The target is an antitoxin Xre/MbcA/ParS-like toxin-binding domain-containing protein from Pseudomonadota.

Target sequence: MKVTCAKICKLDRRRSVVTAVSRKLDKTNRRALARMTTKVFQYWKLTNSNQLAMLGLSNASHSTLLRYRHGAPMASNRDLLERAGHILSIHKSLRLIFPQDRDLAYAWMTQRNQAFHGKSPVEVISEWGFTGLLMIRTYLDRCRQH

Starting binder sequence: SREDIRRVARELTENPRITVGELKRKFADAGFSEDMLYRIGREKAEVLLAAPPGASMEEIFEEVVARL

Backbone model:
């Protein structure tokens, strides 16, 4: 089904931040979130520093990242869970945009892009933090409206 | 208030790693819900994406305020 820009604006009528954690996730779901998110980081071939930046963690938090790779539950705080939700949504959007070329979908995150003034999406997130993550998510949401 | 929205938008630029929980604590007197803080961040991201190259951050903040 083809969705026009006008129809997408209606769908965005203050949609509850459902990817936000207006509800508290249980530990089992937070483990799944950690495994899925770190798996996506592997698909995108991110450095450890980039992975920490994606989650809003300091470079001193490498051990936390290692625990998430091994299935430790993500900490129960809204910012971390929101970031993880946006990361998974970005992954889903890229797979929908490039349905027959997963390598292109995964490479997109590290390729320089004129829409971001020559920066890659990863560079945007590293530079702008949480706002950068929202910029990438918003950009892809607009692309899917076509 | 508009000034409070501007303060949050500025903080998001000056402290890119700030969390929403930290924002809520830092700007507690403004009384924003977490949902409103996320909305401010989202509007800022949309304004940044639409902004021409070279737009000042003050122009960005004013547009964020105008959209809210």
């Amino acid at each position: 089904m083809k969705v026009t820009c006008a129809k997408i604006c209606k769908l965005d009528r203050r949609r509850s931040v459902v990817t936000a954690v207006s509800r508290k996730l249980d530990k089992t779901n937070r483990r799944a979130l950690a495994r899925m998110t770190t798996k996506v980081f592997q698909y995108w071939k991110l450095t450890n520093s980039n992975q920490l930046a994606m989650l809003g963690l300091s470079n001193a938090s490498h051990s936390t990242l290692l625990r998430y790779r091994h299935g430790a539950p993500m900490a129960s705080n809204r910012d971390l869970l929101e970031r993880a939700g946006h990361i998974l949504s970005i992954h889903k959007s890229l797979r929908l945009i490039f349905p027959q070329d997963r390598d292109l979908a995964y490479a997109w995150m590290t390729q320089r892009n004129q829409a971001f003034h020559g920066k890659s999406p990863v560079e945007v997130i590293s530079e702008w933090g949480f706002t950068g993550l929202l910029m990438i998510r918003t950009y892809l949401d607009r692309c899917r409206q076509h | 208030s508009r000034e409070d929205i501007r303060r949050v938008a500025r903080e998001l630029t000056e402290n890119p790693r700030i969390t929403v929980g930290e924002l809520k604590r830092k700007f507690a007197d403004a009384g924003f819900s977490e949902d409103m803080l996320y909305r401010i961040g989202r509007e800022k991201a949309e304004v940044l994406l639409a902004a021409p190259p070279g737009a000042s951050m003050e122009e960005i903040f004013e547009e964020v305020v105008a959209r809210l």

All structures described here, and every gain, loss or lack of change in binding, are computed rather than measured.

## Step 1: L48->D and L49->P

Changing the binder's L48->D and L49->P is predicted to weaken binding relative to the starting design, which remains the reference (the best design so far). Both helix 3 leucines rest against the target's M135, and L49 also meets its F116, T138 and Y139. The variant cannot be placed reliably. Aspartate probably suits this largely nonpolar surface poorly, and proline may distort the helix.

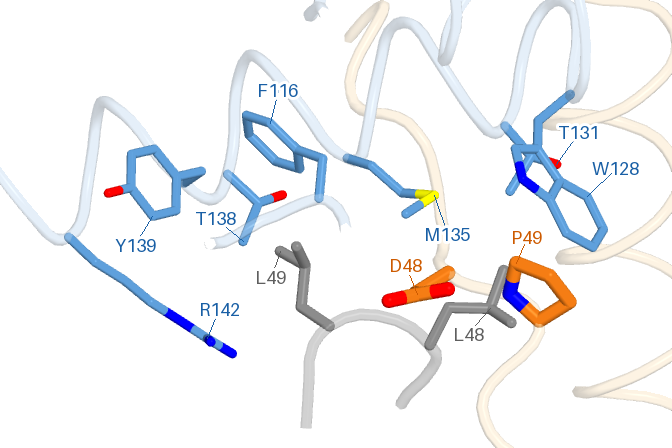
L48->D and L49->P, overlaid on the earlier pose near the target's F116, M135, T138 and Y139, with old side chains gray, new ones orange and target residues blue. Each close-up shows one of several predicted models, with close polar atoms joined by dashes; the text goes by what most predictions agree on, which may be fewer bonds.

## Step 2: F27->H and G41->A

With F27->H and G41->A, predicted binding is greatly improved, and both changes enter the reference. Loop position 27 makes no consistent target contact with either side chain. In helix 3, G41 only grazes the target's L134, whereas A41 sits against its F130. The added methyl group may fill a gap and steady the helix, although its effect cannot be separated from that of H27.

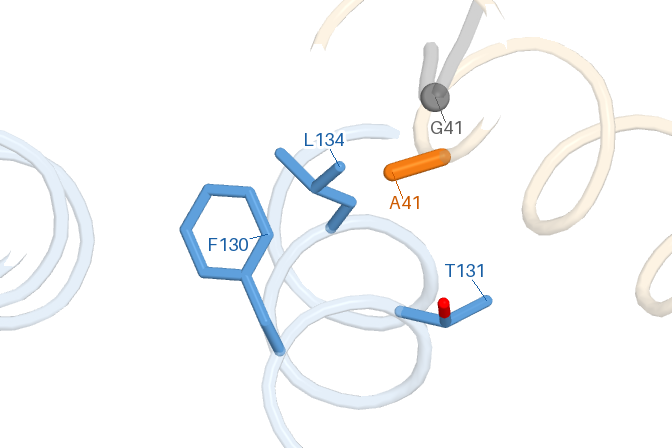
G41->A beside the target's F130, T131 and L134.

## Step 3: A45->V and E46->R

The helix 3 changes A45->V and E46->R are predicted to be highly damaging and are dropped. A45 nestles among the target's T131, L134 and M135, while E46 brushes its R142. No dependable binding arrangement emerges. Branched valine may crowd the alanine's site, and arginine could repel R142.

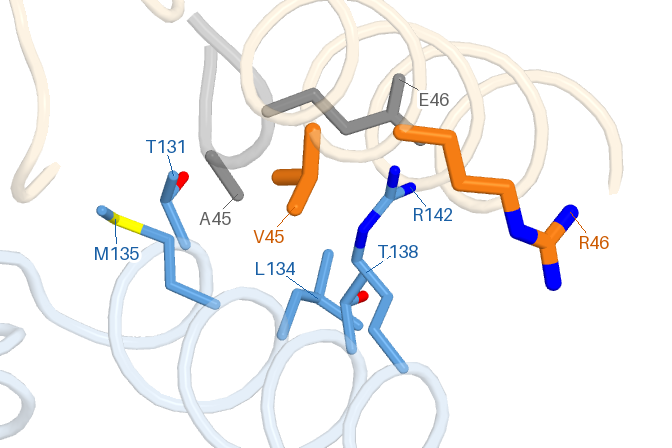
A45->V and E46->R with the target's T131, L134, M135 and R142.

## Step 4: A45->Y and E46->D

Combining A45->Y with E46->D is predicted to impair binding severely, so the reference stands. The binder's placement is again uncertain. Aspartate keeps the negative charge at position 46, which makes the bulky ring, facing the target's T131, L134 and M135, the likelier cause.

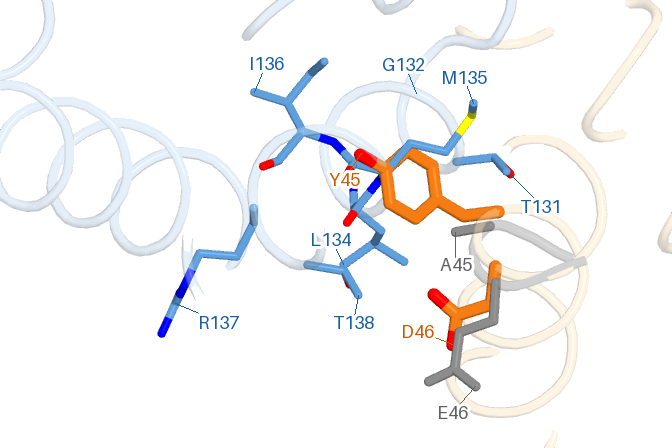
A45->Y and E46->D, overlaid on the earlier pose near the target's T131, L134, M135 and T138.

## Step 5: A45->P

A45->P alone is predicted to weaken binding sharply and is not kept. The model finds no reliable fit. Proline lacks the backbone NH needed for helical hydrogen bonding, and its ring may disturb helix 3 just where it approaches the target most closely.

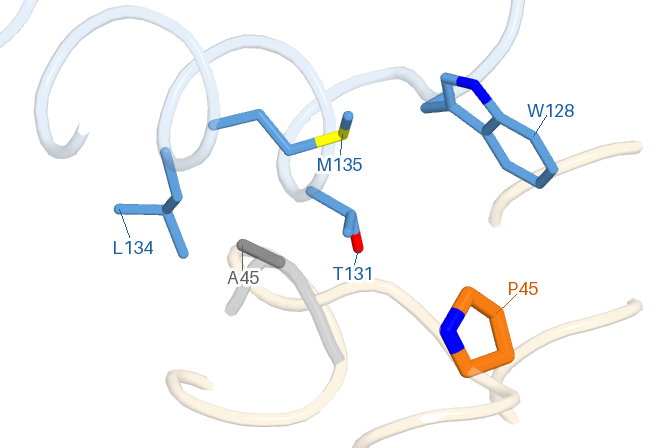
A45->P, overlaid on the earlier pose beside the target's T131, L134 and M135.

## Step 6: A45->L

After A45->L, predicted binding is greatly reduced, and alanine stays. The variant has no trustworthy position on the target. Because leucine is nonpolar and favors helices, the result suggests a simple lack of room among the target's T131, L134 and M135.

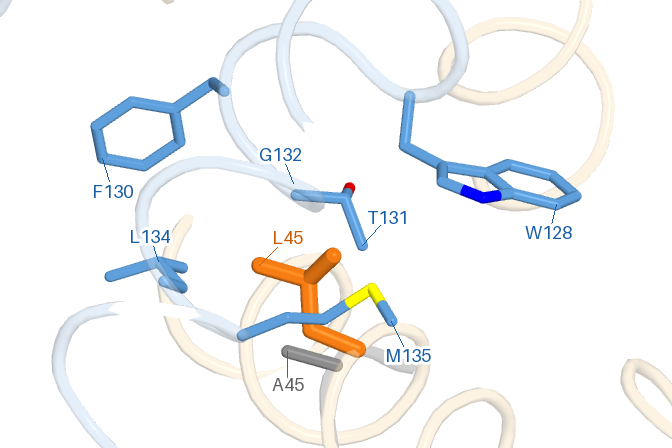
A45->L, overlaid on the earlier pose among the target's F130, T131, L134 and M135.

## Step 7: D35->W

D35->W, in helix 3, is predicted to be very damaging and is discarded. D35 forms a salt bridge with the target's R78, whereas tryptophan finds no lasting partner. The charge pair probably helps secure this end of the helix.

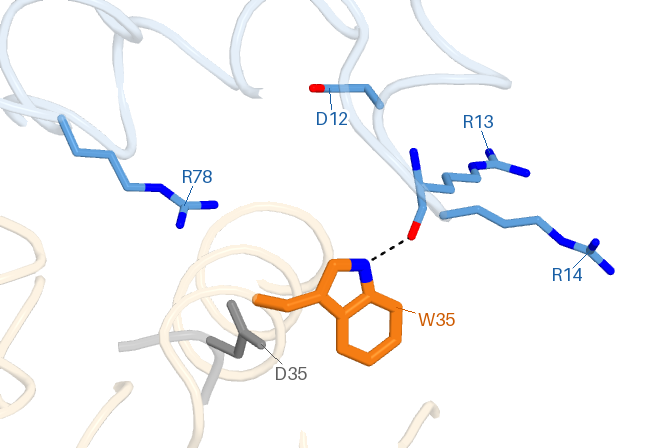
D35->W with the target's D12, R13, R14 and R78.

## Step 8: K44->Q and M57->L

Together, K44->Q and M57->L are predicted to strengthen binding, and both are carried forward. Position 44 in helix 3 still touches the target's T131, and position 57 in helix 4 still lies against its W128. Removing a charge or using a less flexible nonpolar side chain might help, but the unchanged contacts do not explain the gain.

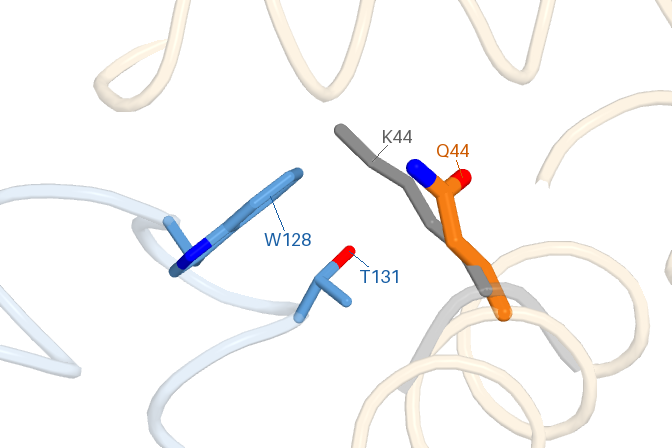
K44->Q near the target's W128 and T131.

## Step 9: I18->K

The loop change I18->K is predicted to impair binding heavily, leaving the reference as it is. Both side chains make only marginal contact with the target's R83, so the contacts offer little explanation. Lysine may be repelled by that arginine, or isoleucine may support the loop's shape.

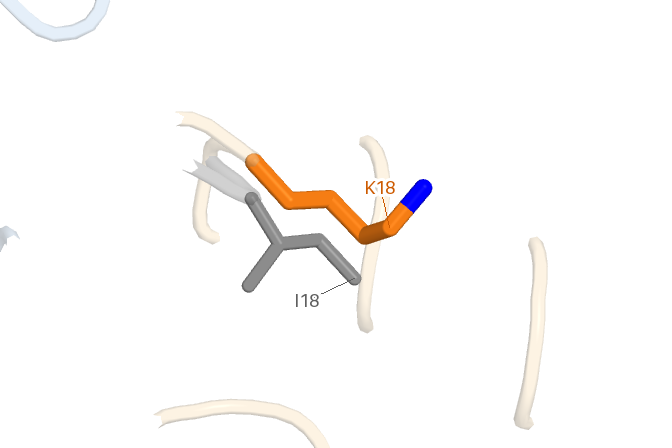
I18->K, with no target residue close enough to be drawn.

## Step 10: Y38->R and L48->W

Predicted binding is essentially unchanged by Y38->R with L48->W, and neither is adopted. In helix 3, Y38 lies against the target's R78, E82 and F130 and hydrogen-bonds to its D79 backbone. Arginine forms a salt bridge with E82 but gives up F130 and D79 and brings positive charge close to R78. The binder's E34 also loses its salt bridge to R78.

W48 keeps leucine's contacts with the target's W128 and M135, reaches its F116 and gains a backbone hydrogen bond with its H117. These gains and losses may cancel.

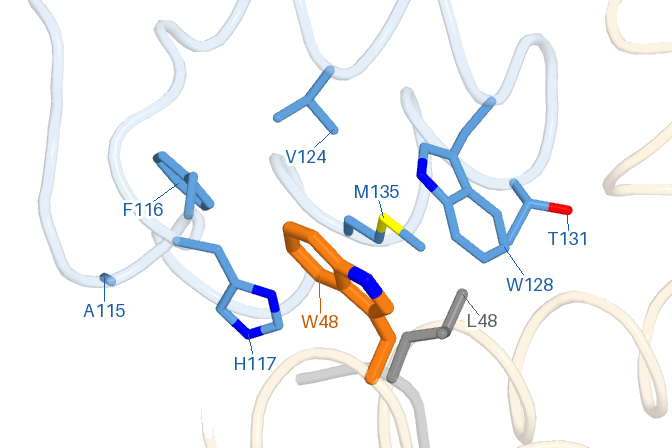
L48->W among the target's F116, H117, W128 and M135.

## Step 11: Y38->D

Y38->D is predicted to weaken binding substantially and is set aside. Aspartate loses the tyrosine's contacts and puts negative charge near the target's E82. Compared with arginine in step 10, this suggests that the site prefers a long side chain that complements E82, though W48 may have masked a cost there.

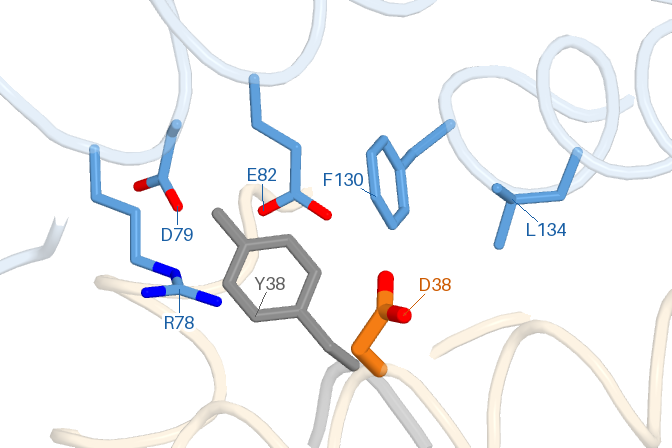
Y38->D beside the target's R78, D79, E82 and F130.

## Step 12: T13->R

T13->R, in helix 1, is predicted to be advantageous and joins the reference. Threonine touches only the target's W128. Arginine retains that contact and extends to its E127, forming a salt bridge that plausibly accounts for the gain. Elsewhere, the binder's I18 gains a backbone hydrogen bond with the target's R83, and the binder's Q44 reaches W128 as P16 draws away from it.

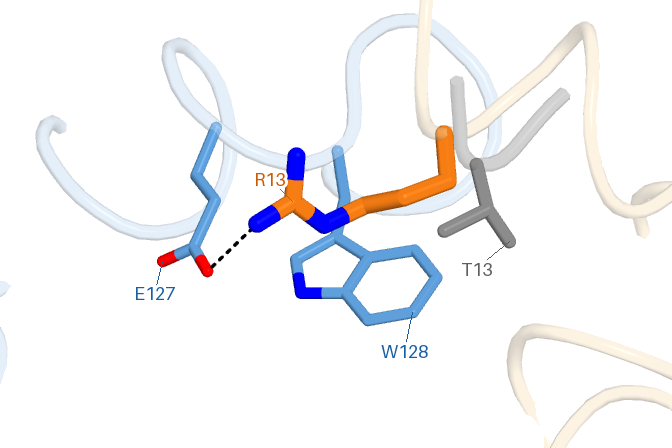
T13->R with the target's E127 and W128.

## Step 13: P16->A and R17->M

With the loop changes P16->A and R17->M, predicted binding is much reduced, and the reference is retained. Position 16 only skims the target in either form. R17 hydrogen-bonds to the target's S49, N59 and L57 backbone and lies along its L52 and A53. Methionine touches the target's A53, G56 and L57 but makes none of those bonds. Their loss is a likely cause, although removing proline may also loosen the loop.

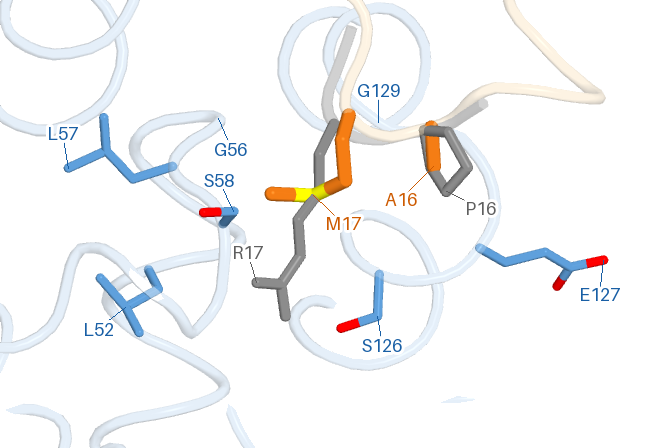
P16->A and R17->M near the target's L52, G56, L57 and E127.

## Step 14: A45->K

A45->K is predicted to be severely damaging and is not retained. Once more, the complex cannot be modelled with confidence. Lysine would force a long, charged side chain among the target's T131, L134 and M135, consistent with a site too tight for anything larger than alanine.

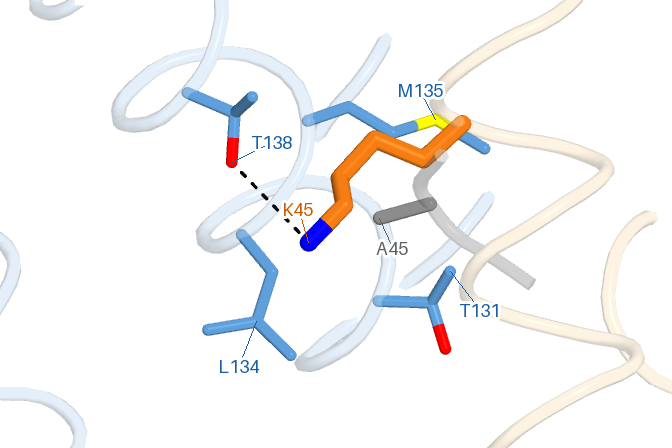
A45->K beside the target's T131, L134, M135 and T138.

## Step 15: R13->G and L49->V

The pair R13->G and L49->V is predicted to impair binding, so both are dropped. Glycine forfeits the salt bridge to the target's E127 and hardly reaches its W128. V49 keeps the target's M135 and T138 but trades Y139 for R142. The lost charge pair fits step 12, though the shorter valine may also contribute.

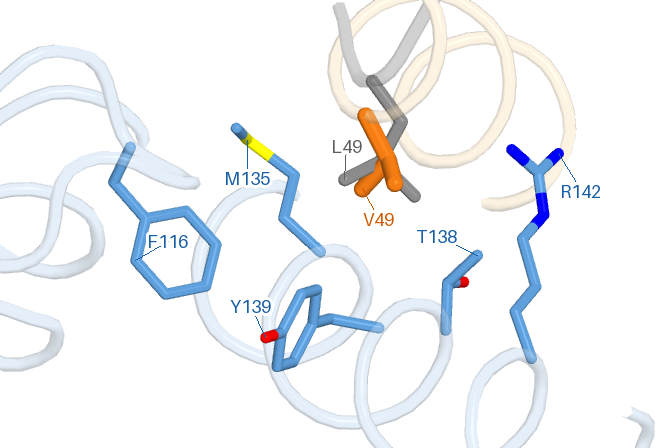
L49->V near the target's M135, T138, Y139 and R142.

## Step 16: R13->K and L48->V

R13->K with L48->V is predicted to be tolerated, without displacing the reference. Lysine preserves the salt bridge to the target's E127 and the contact with its W128, while valine still meets its W128 and M135. A long, positive side chain appears sufficient at position 13, and a smaller nonpolar one at 48.

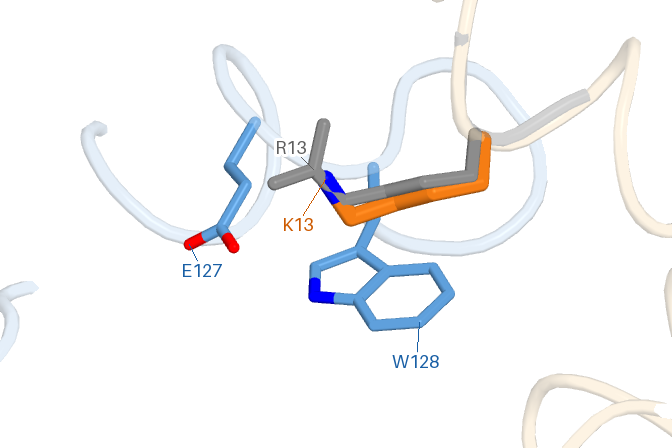
R13->K with the target's E127 and W128.

## Step 17: L48->Y

L48->Y leaves predicted binding about the same and is not carried forward. Tyrosine keeps the target's W128 and M135, reaches its F116 and H117, and hydrogen-bonds to the F116 backbone. However, the binder's A41 parts from the target's F130, and the binder's P53 from H117, possibly offsetting the new contacts.

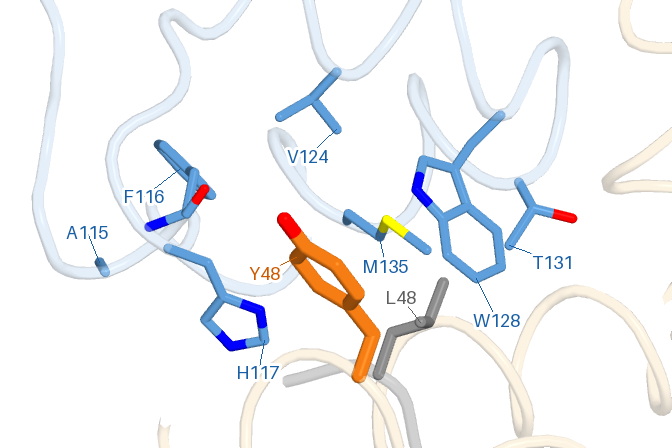
L48->Y among the target's F116, H117, W128 and M135.

## The final design

The best design overall is that of step 12, carrying T13->R, F27->H, G41->A, K44->Q and M57->L. Its predicted binding is greatly improved over the start, and its interface is modelled with confidence.

Final binder sequence: SREDIRRVARELRENPRITVGELKRKHADAGFSEDMLYRIAREQAEVLLAAPPGASLEEIFEEVVARL

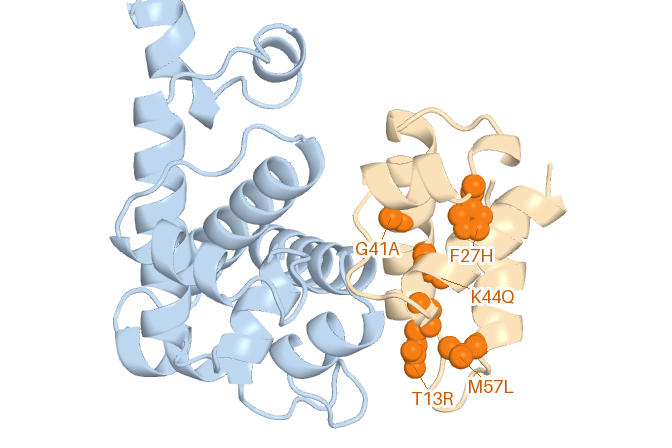
The whole final complex, with the target pale blue, the binder pale orange and side chains that differ from the start as orange spheres.

## What the target wants from a binder

The predictions favor a helix with a nonpolar face against the target's F130, T131, L134 and M135. On the binder, this means alanine at 45, probably alanine at 41, and leucine at 49. Position 48 accepts nonpolar or aromatic side chains of varied size, with no predicted gain from extra bulk. The binder's Q44 and L57, favored as a pair, sit beside the target's W128.

Around this core, the predictions favor arginine or lysine at binder position 13 for the target's E127, aspartate at 35 for its R78, and tyrosine at 38 across its R78, E82 and F130. They also favor keeping the binder's P16, R17 and I18 loop, with arginine hydrogen-bonding to the target's S49 and N59. They argue against larger side chains at 45, proline in this face of helix 3, negative charge at 38, lysine at 18, and removing the salt bridges made by positions 13 and 35.